A phenylalanine on a β-strand sits at the middle of the site this nanobody addresses on RelE, an addiction module toxin from Nitrososphaerota. Both the structures and the effects on binding described here are a prediction model's educated guesses, and none has been measured.

Target sequence: MAKRKFRVFASPDVIDVLKTLSNRDPIKLRVDQVIDEMKQDKNLGDYVKKKPWPDKYVKTHEVTNLYRREIGGNHRLIYTIRGRKEDKVYQLLDLLKHKEYDRLFGYTTT

Starting nanobody: EVQLVESGGGLVQPGRSLTLSCAASGFLFKGYLSGWYRQAPGKQRELVAAIFGLFLNYADSVKGRFTISRDNAKNSIYLQMNSLRPEDTALYYCAAEDVDAPEGYLYWGQGTQVTVSS

This is the structural model for those sequences.
């Protein structure tokens, strides 16, 4: 029996953003590091406490938990976790610039 | 009875394309984490591409060249392999897993051979 694995899947939206970045882009390199952490079951993002969560996550992706991880100074990686304690699947939902994140989650400074 | 049947393998020249197909019976791909693995002689079986709902996972060595897809009406998954290289030569397996099942059961096909050579 193979040892349990922690796997990472990405939405088309995350894949599309990463495809626009060069292989040397600091954002792409940092996301790759975070993916490696997830493969080792190191969940270092913050749980998103403020409700309601955006409809795209709740209705389209049917998430039951939602996390965010800061990527550099201006991006946030949004993800959810499924599966069992010893065999988790991390699902990367979005990679957003800070203002896109605030707009989507309904955070306003005014 | 659960079955996974791969097809579409063959001998092709470098730079050419192939499409692998996998048809399932006894369960629906729609709710499963499914994908393609490959094993070259003397090497361990490795993930090539997987699909889970709308989410995708590709091995680094195939990103930009291979595309996985699922057709729910035909209860099948596909692997479009473009720009094939000799190092893609392997026996390719279809696999499916119910991630939410308590025991995490994984089904395997018998494999289809892909050979990339001049």
């Amino acid at each position: 029996m193979a040892k349990r694995k922690f796997r990472v899947f990405a939405s088309p939206d995350v894949i599309d953003v990463l495809k626009t970045l060069s292989n040397r882009d600091p954002i792409k390199l940092r996301v790759d590091q975070v993916i490696d952490e997830m493969k080792q079951d190191k969940n270092l993002g913050d749980y998103v406490k403020k409700k309601p969560w955006p409809d795209k996550y709740v209705k389209t992706h049917e998430v039951t938990n939602l996390y965010r991880r800061e990527i550099g100074g201006n991006h946030r990686l949004i993800y959810t976790i499924r599966g069992r304690k010893e065999d988790k699947v991390y699902q990367l939902l979005d990679l957003l610039k800070h203002k896109e994140y605030d707009r989507l989650f309904g955070y306003t400074t005014t | 009875e659960v079955q996974l049947v791969e097809s579409g393998g063959g001998l092709v020249q470098p730079g050419r394309s192939l499409t692998l197909s996998c048809a399932a019976s006894g369960f629906l791909f729609k709710g499963y984490l499914s994908g393609w693995y490959r094993q070259a002689p003397g090497k361990q079986r490795e993930l090539v591409a997987a699909i889970f709902g709308l989410f995708l996972n590709y091995a680094d060595s195939v990103k930009g060249r291979f595309t996985i897809s699922r057709d729910n009406a035909k209860n099948s998954i596909y692997l479009q392999m473009n720009s094939l290289r000799p190092e893609d030569t392997a026996l390719y397996y279809c696999a499916a897993e119910d991630v939410d099942a308590p025991e995490g059961y994984l089904y395997w096909g018998q494999g289809t051979q892909v050979t990339v050579s001049s």

Numbering runs sequentially along each chain, not by an antibody scheme. The target's central phenylalanine, Phe9, meets binder Leu33 in CDR1 and Ala50, Phe52, Phe55 and Asn57 in CDR2. In CDR3, Glu97 and Asp100 pair with target Arg7 and Arg82, respectively. Every mutation below is made in the binder and judged against the running best, initially this starting nanobody.

## Design 1: F52K

Phe52 lies against target Phe9, Arg82 and Val89. With lysine in its place, predicted affinity falls sharply. No reliable pose emerges, but a positive charge probably suits neither the hydrophobic patch nor the neighboring arginine.

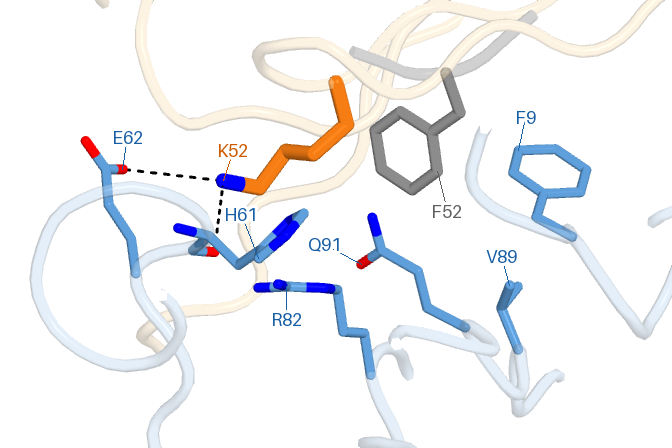
F52K, with the old side chain gray, the new one orange and target residues blue, including Phe9, Arg82 and Val89. These views use one predicted model apiece and draw its polar contacts as dashes; a bond that most other predictions lack is treated as absent in the text.

## Design 2: F55P

Proline replaces Phe55, which reaches target Phe9, Ala10, Ser11, His61, Gln91 and Leu93. The result is a large predicted loss. The binder's placement becomes uncertain; proline removes the broad ring and may also distort CDR2.

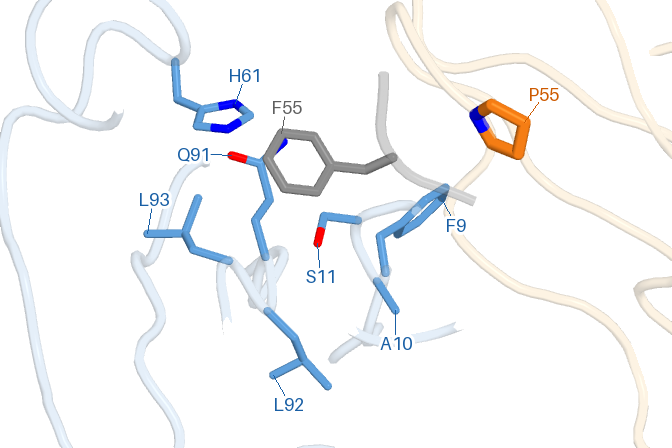
F55P laid onto the earlier design's pose, near target Phe9, His61, Gln91 and Leu93.

## Design 3: F52I

Isoleucine takes over from the ring touching target Phe9, Arg82 and Val89. This design is predicted to bind far better and becomes the running best. Ile52 keeps Phe9 and Arg82 but gives up Val89. Taken with the lysine result, this suggests that the position needs a hydrophobic group and accommodates a compact one more easily.

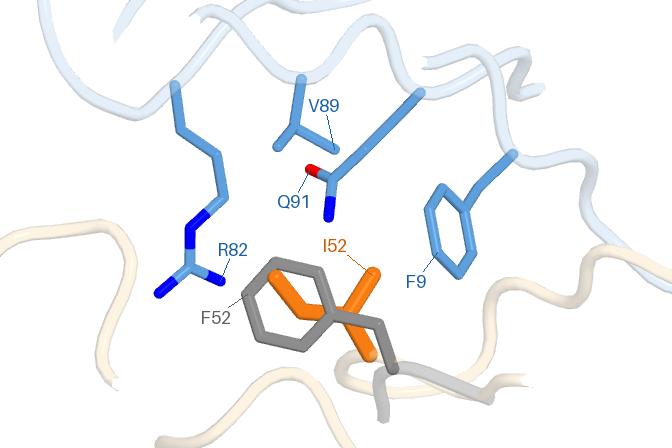
F52I beside target Phe9, Arg82, Val89 and Gln91.

## Design 4: L54G

This mutation removes a CDR2 side chain that rests on target His61. Predicted affinity falls. Gly54 only grazes target Ala10 and Pro12, so lost packing and a more flexible loop are both plausible costs.

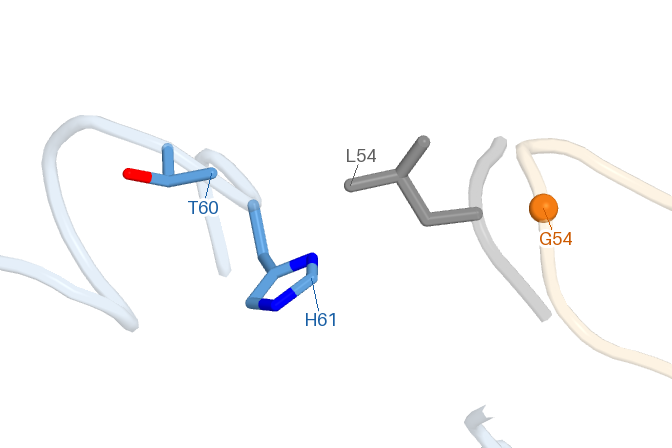
L54G near target Thr60 and His61.

## Design 5: F55I

Isoleucine replaces Phe55, whose contacts in the running best also include target Leu92. The calculation strongly disfavors the change and yields no dependable pose. Hydrophobic character alone appears insufficient here.

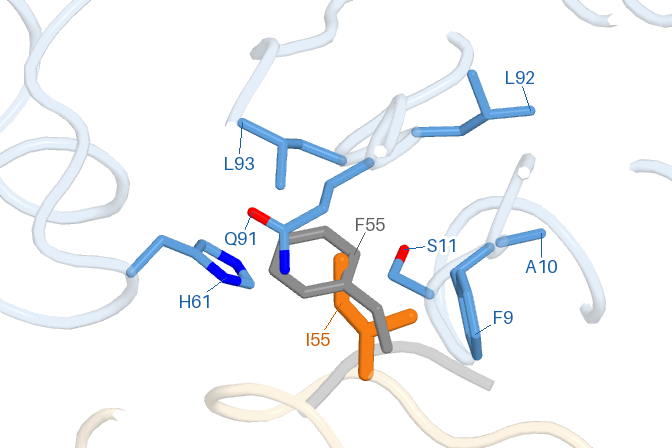
F55I among target residues including Phe9, His61, Leu92 and Leu93.

## Design 6: L106E

Leu106 in CDR3 has no lasting contact with the target. Glutamate there is predicted to strengthen binding, and it joins F52I in the running best. Glu106 forms a salt bridge with target Lys5, probably putting an idle position to use against a basic surface.

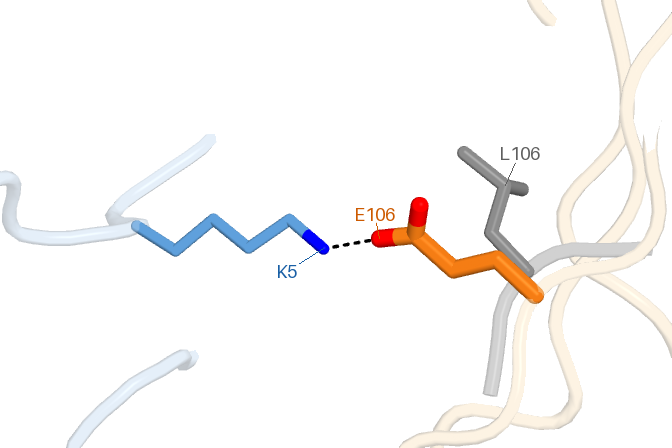
L106E with target Lys5.

## Design 7: E103D

Aspartate shortens Glu103, a CDR3 residue that just brushes target Arg84. Predicted affinity is about the same, and Glu103 stays. Asp103 makes no persistent contact, and binder Glu97 loses a salt bridge it had formed with Arg84, apparently at little cost.

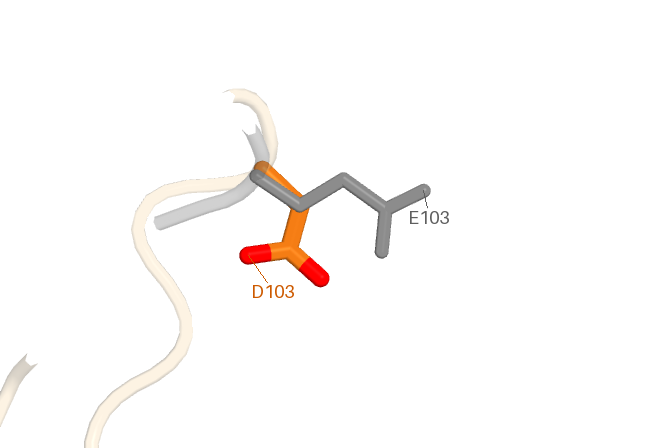
E103D, with no target residue close enough to draw.

## Design 8: A50M

The small methyl group of Ala50 sits against target Phe9. Methionine at this position is predicted to bind far worse. It still touches Phe9, so the contacts do not explain the loss, though the longer chain may crowd a tight space.

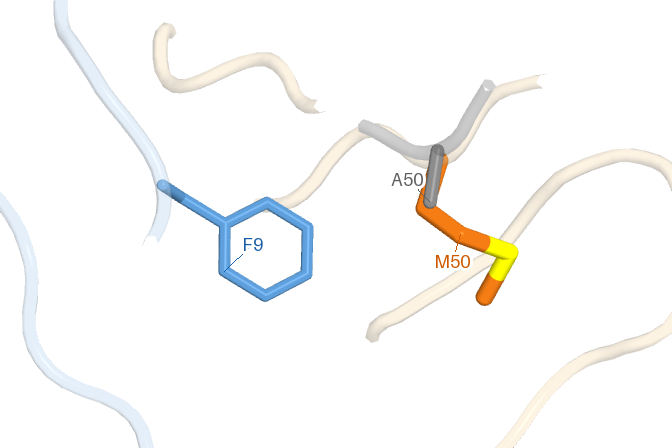
A50M next to target Phe9.

## Design 9: D98Q

Glutamine removes the charge of Asp98 in CDR3, whose backbone hydrogen-bonds to target Arg84. The calculation is essentially indifferent, so the mutation is not kept. The backbone bond survives, as expected of a contact that needs no particular side chain. Binder Asp100 gains a hydrogen bond to the backbone of target Gly83, and binder Glu106 a salt bridge with target Lys3, showing that extra contacts need not raise predicted affinity.

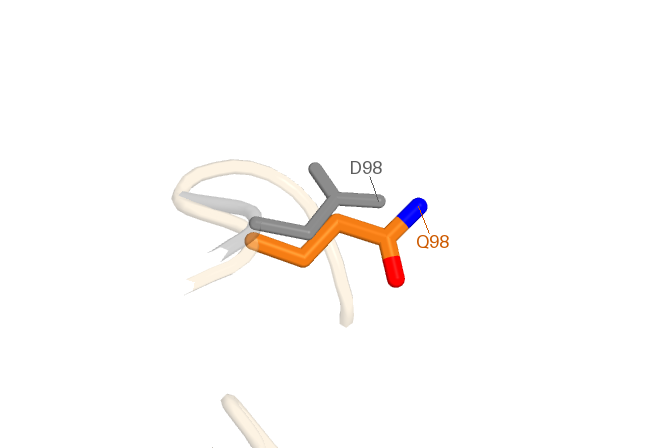
D98Q, with no target residue near enough to be shown.

## Design 10: F55W

Tryptophan enlarges the ring lying among target Phe9, His61 and the Gln91 to Leu93 strand. Predicted affinity drops steeply. The complex cannot be placed with confidence, but the larger ring may not fit where phenylalanine does.

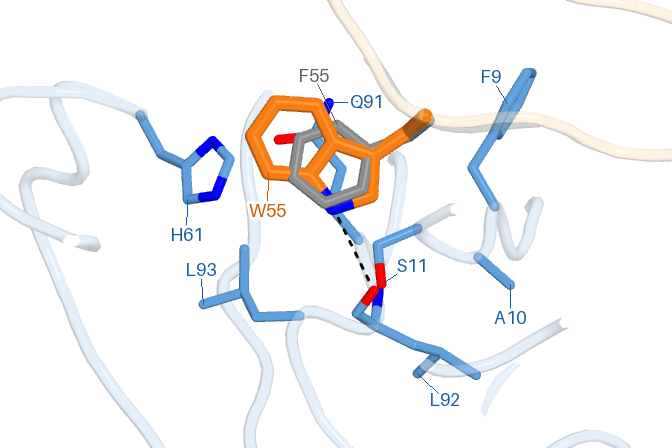
F55W with target Phe9, His61, Gln91 and their neighbors.

## Design 11: E97D

In the running best, Glu97 forms salt bridges with target Lys5, Arg7 and Arg84, close to the like-charged Asp87. Shortening it to aspartate brings a large predicted loss. Asp97 keeps both arginines and remains near Asp87, but loses Lys5. Reach seems to matter as well as charge.

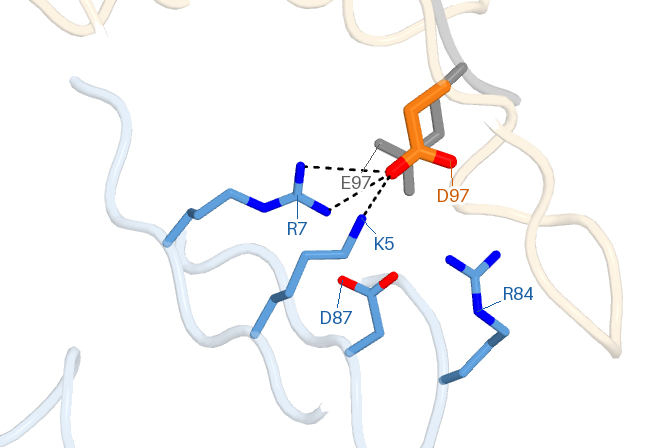
E97D among target Lys5, Arg7, Arg84 and Asp87.

## Design 12: N57I

Asn57 hydrogen-bonds to the backbone of target Val8 and lies against Val8 and Phe9. Isoleucine is predicted to weaken binding greatly. Only the Phe9 contact remains, and binder Glu106 also parts from target Lys5. The likely problem is that a hydrocarbon side chain cannot replace the amide's hydrogen bond.

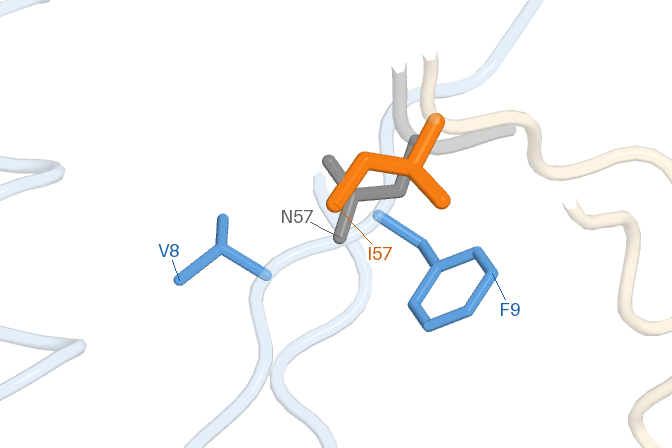
N57I beside target Val8 and Phe9.

## Design 13: A50V

Valine adds a branch to Ala50, next to target Phe9. This design is predicted to bind much worse. Val50 retains Phe9 and binder Asp100 gains a bond to target Gly83, but binder Leu56 loses target Ala10 and Ile15, and Asn57 loses its bond to target Val8. Even modest bulk seems to push CDR2 off the target strand, consistent with the methionine result.

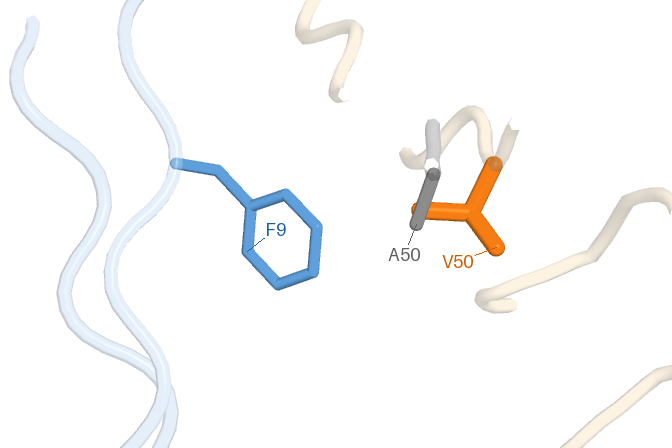
A50V with target Phe9.

## Design 14: G104P

Gly104 in CDR3 makes only glancing contact with target Arg84. Proline gives a predicted gain and is carried forward with F52I and L106E. Its ring settles against Arg84, and its restricted backbone may also help hold the loop in shape.

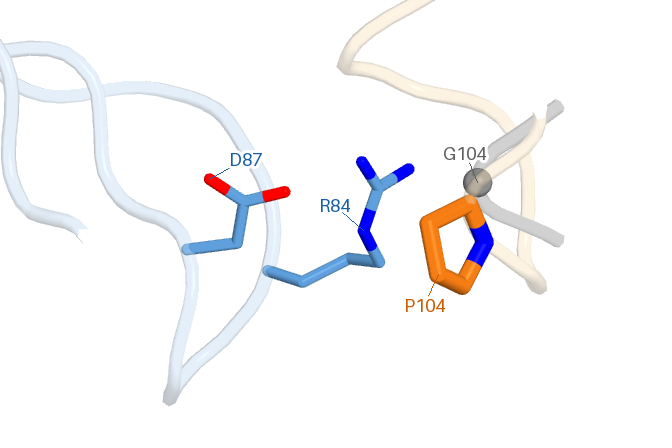
G104P near target Arg84 and Asp87.

## Design 15: L54F

Phenylalanine replaces the leucine resting on target His61. Predicted affinity hardly moves, and Leu54 remains. Phe54 lightly touches target Ala10, Ser11, Pro12 and His61. Set beside glycine, this suggests that having a hydrophobic side chain matters more here than its exact shape.

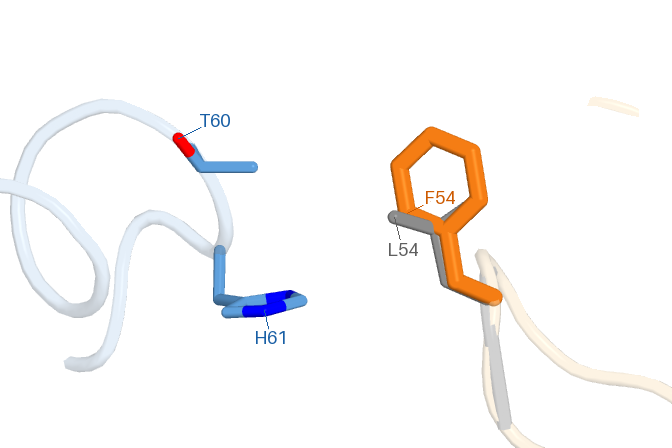
L54F beside target Thr60 and His61.

## Design 16: F55I

Isoleucine again replaces Phe55, now with Pro104 present; the ring still spans target Phe9 to Ser11, His61 and Gln91 to Leu93. The predicted loss is again large. This time there is a pose to inspect: Ile55 reaches only Phe9, Ser11 and Gln91. As with A50V, binder Leu56 loses its contacts and Asn57 its hydrogen bond, while Asp100 gains one to target Gly83. The phenyl ring probably helps seat its CDR2 neighbors.

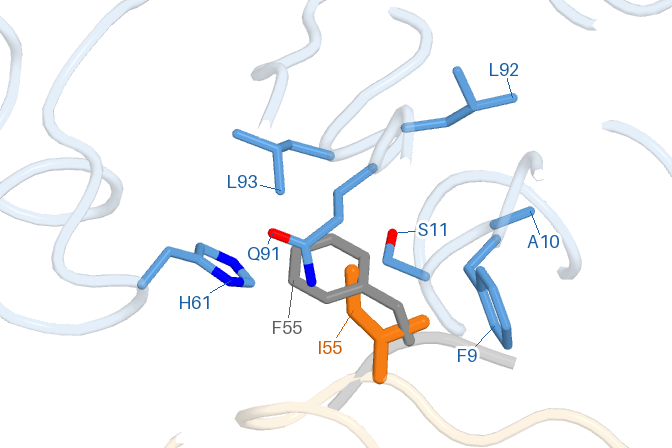
F55I with target residues including Phe9, Ser11, His61 and Gln91.

## Design 17: L56D

Leu56 shares a backbone-to-backbone hydrogen bond with target Ala10 and leans on Ile15. Aspartate is disfavored by the calculation, leaving the running best unchanged. Asp56 merely skims target Phe9 and Ala10, and the interface shifts. Binder Leu54, Phe55 and Glu97 lose target His61, Leu92 and Arg7, respectively, while binder Gly31, Leu33 and Tyr37 pick up target Arg82, Lys5 and Arg4. Leucine's packing may be what keeps the backbones aligned.

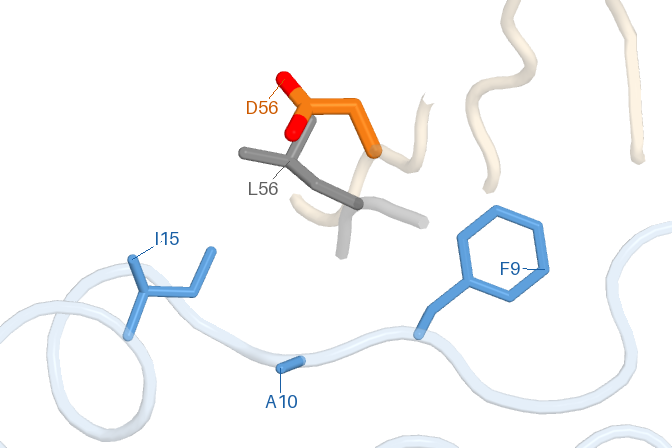
L56D near target Phe9, Ala10 and Ile15.

## The overall best

Design 14, combining F52I, G104P and L106E, is the best of the series. It has a confidently modelled interface and is predicted to bind far better than the start.

Final sequence: EVQLVESGGGLVQPGRSLTLSCAASGFLFKGYLSGWYRQAPGKQRELVAAIIGLFLNYADSVKGRFTISRDNAKNSIYLQMNSLRPEDTALYYCAAEDVDAPEPYEYWGQGTQVTVSS

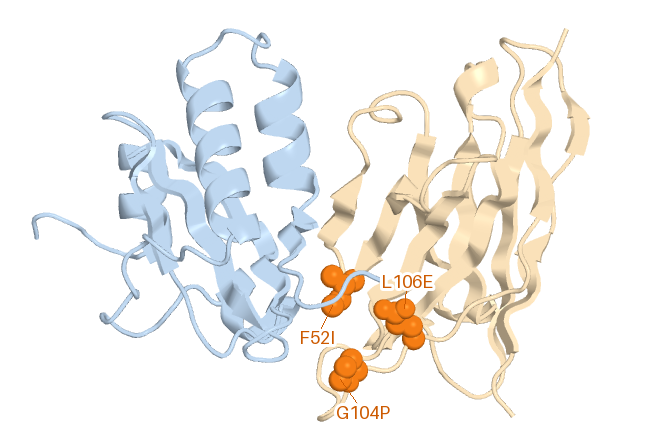
The whole final complex, with the target pale blue, the binder pale orange and side chains that differ from the start as orange spheres.

## What this target wants

The predictions favor a closely fitted hydrophobic surface around target Phe9, made from binder Leu33, a small alanine at 50, a compact isoleucine at 52 and phenylalanine at 55. Leu56 and Asn57 secure CDR2 to the target's backbone, while position 54 accepts leucine or phenylalanine.

Facing the target's basic residues, they favor an acidic CDR3, with the full reach of glutamate at 97, Asp100 beside target Arg82, and proline at 104 against target Arg84. Glutamate is also favored at 106, although in the final model it rests on target Met1 instead of pairing with Lys5, so that salt bridge is not a fixed feature.

The changes to avoid, by these calculations, are added bulk at 50, lysine at 52, glycine at 54, a differently shaped side chain at 55, aspartate at 56, loss of the hydrogen-bonding amide at 57 and a shorter acid at 97.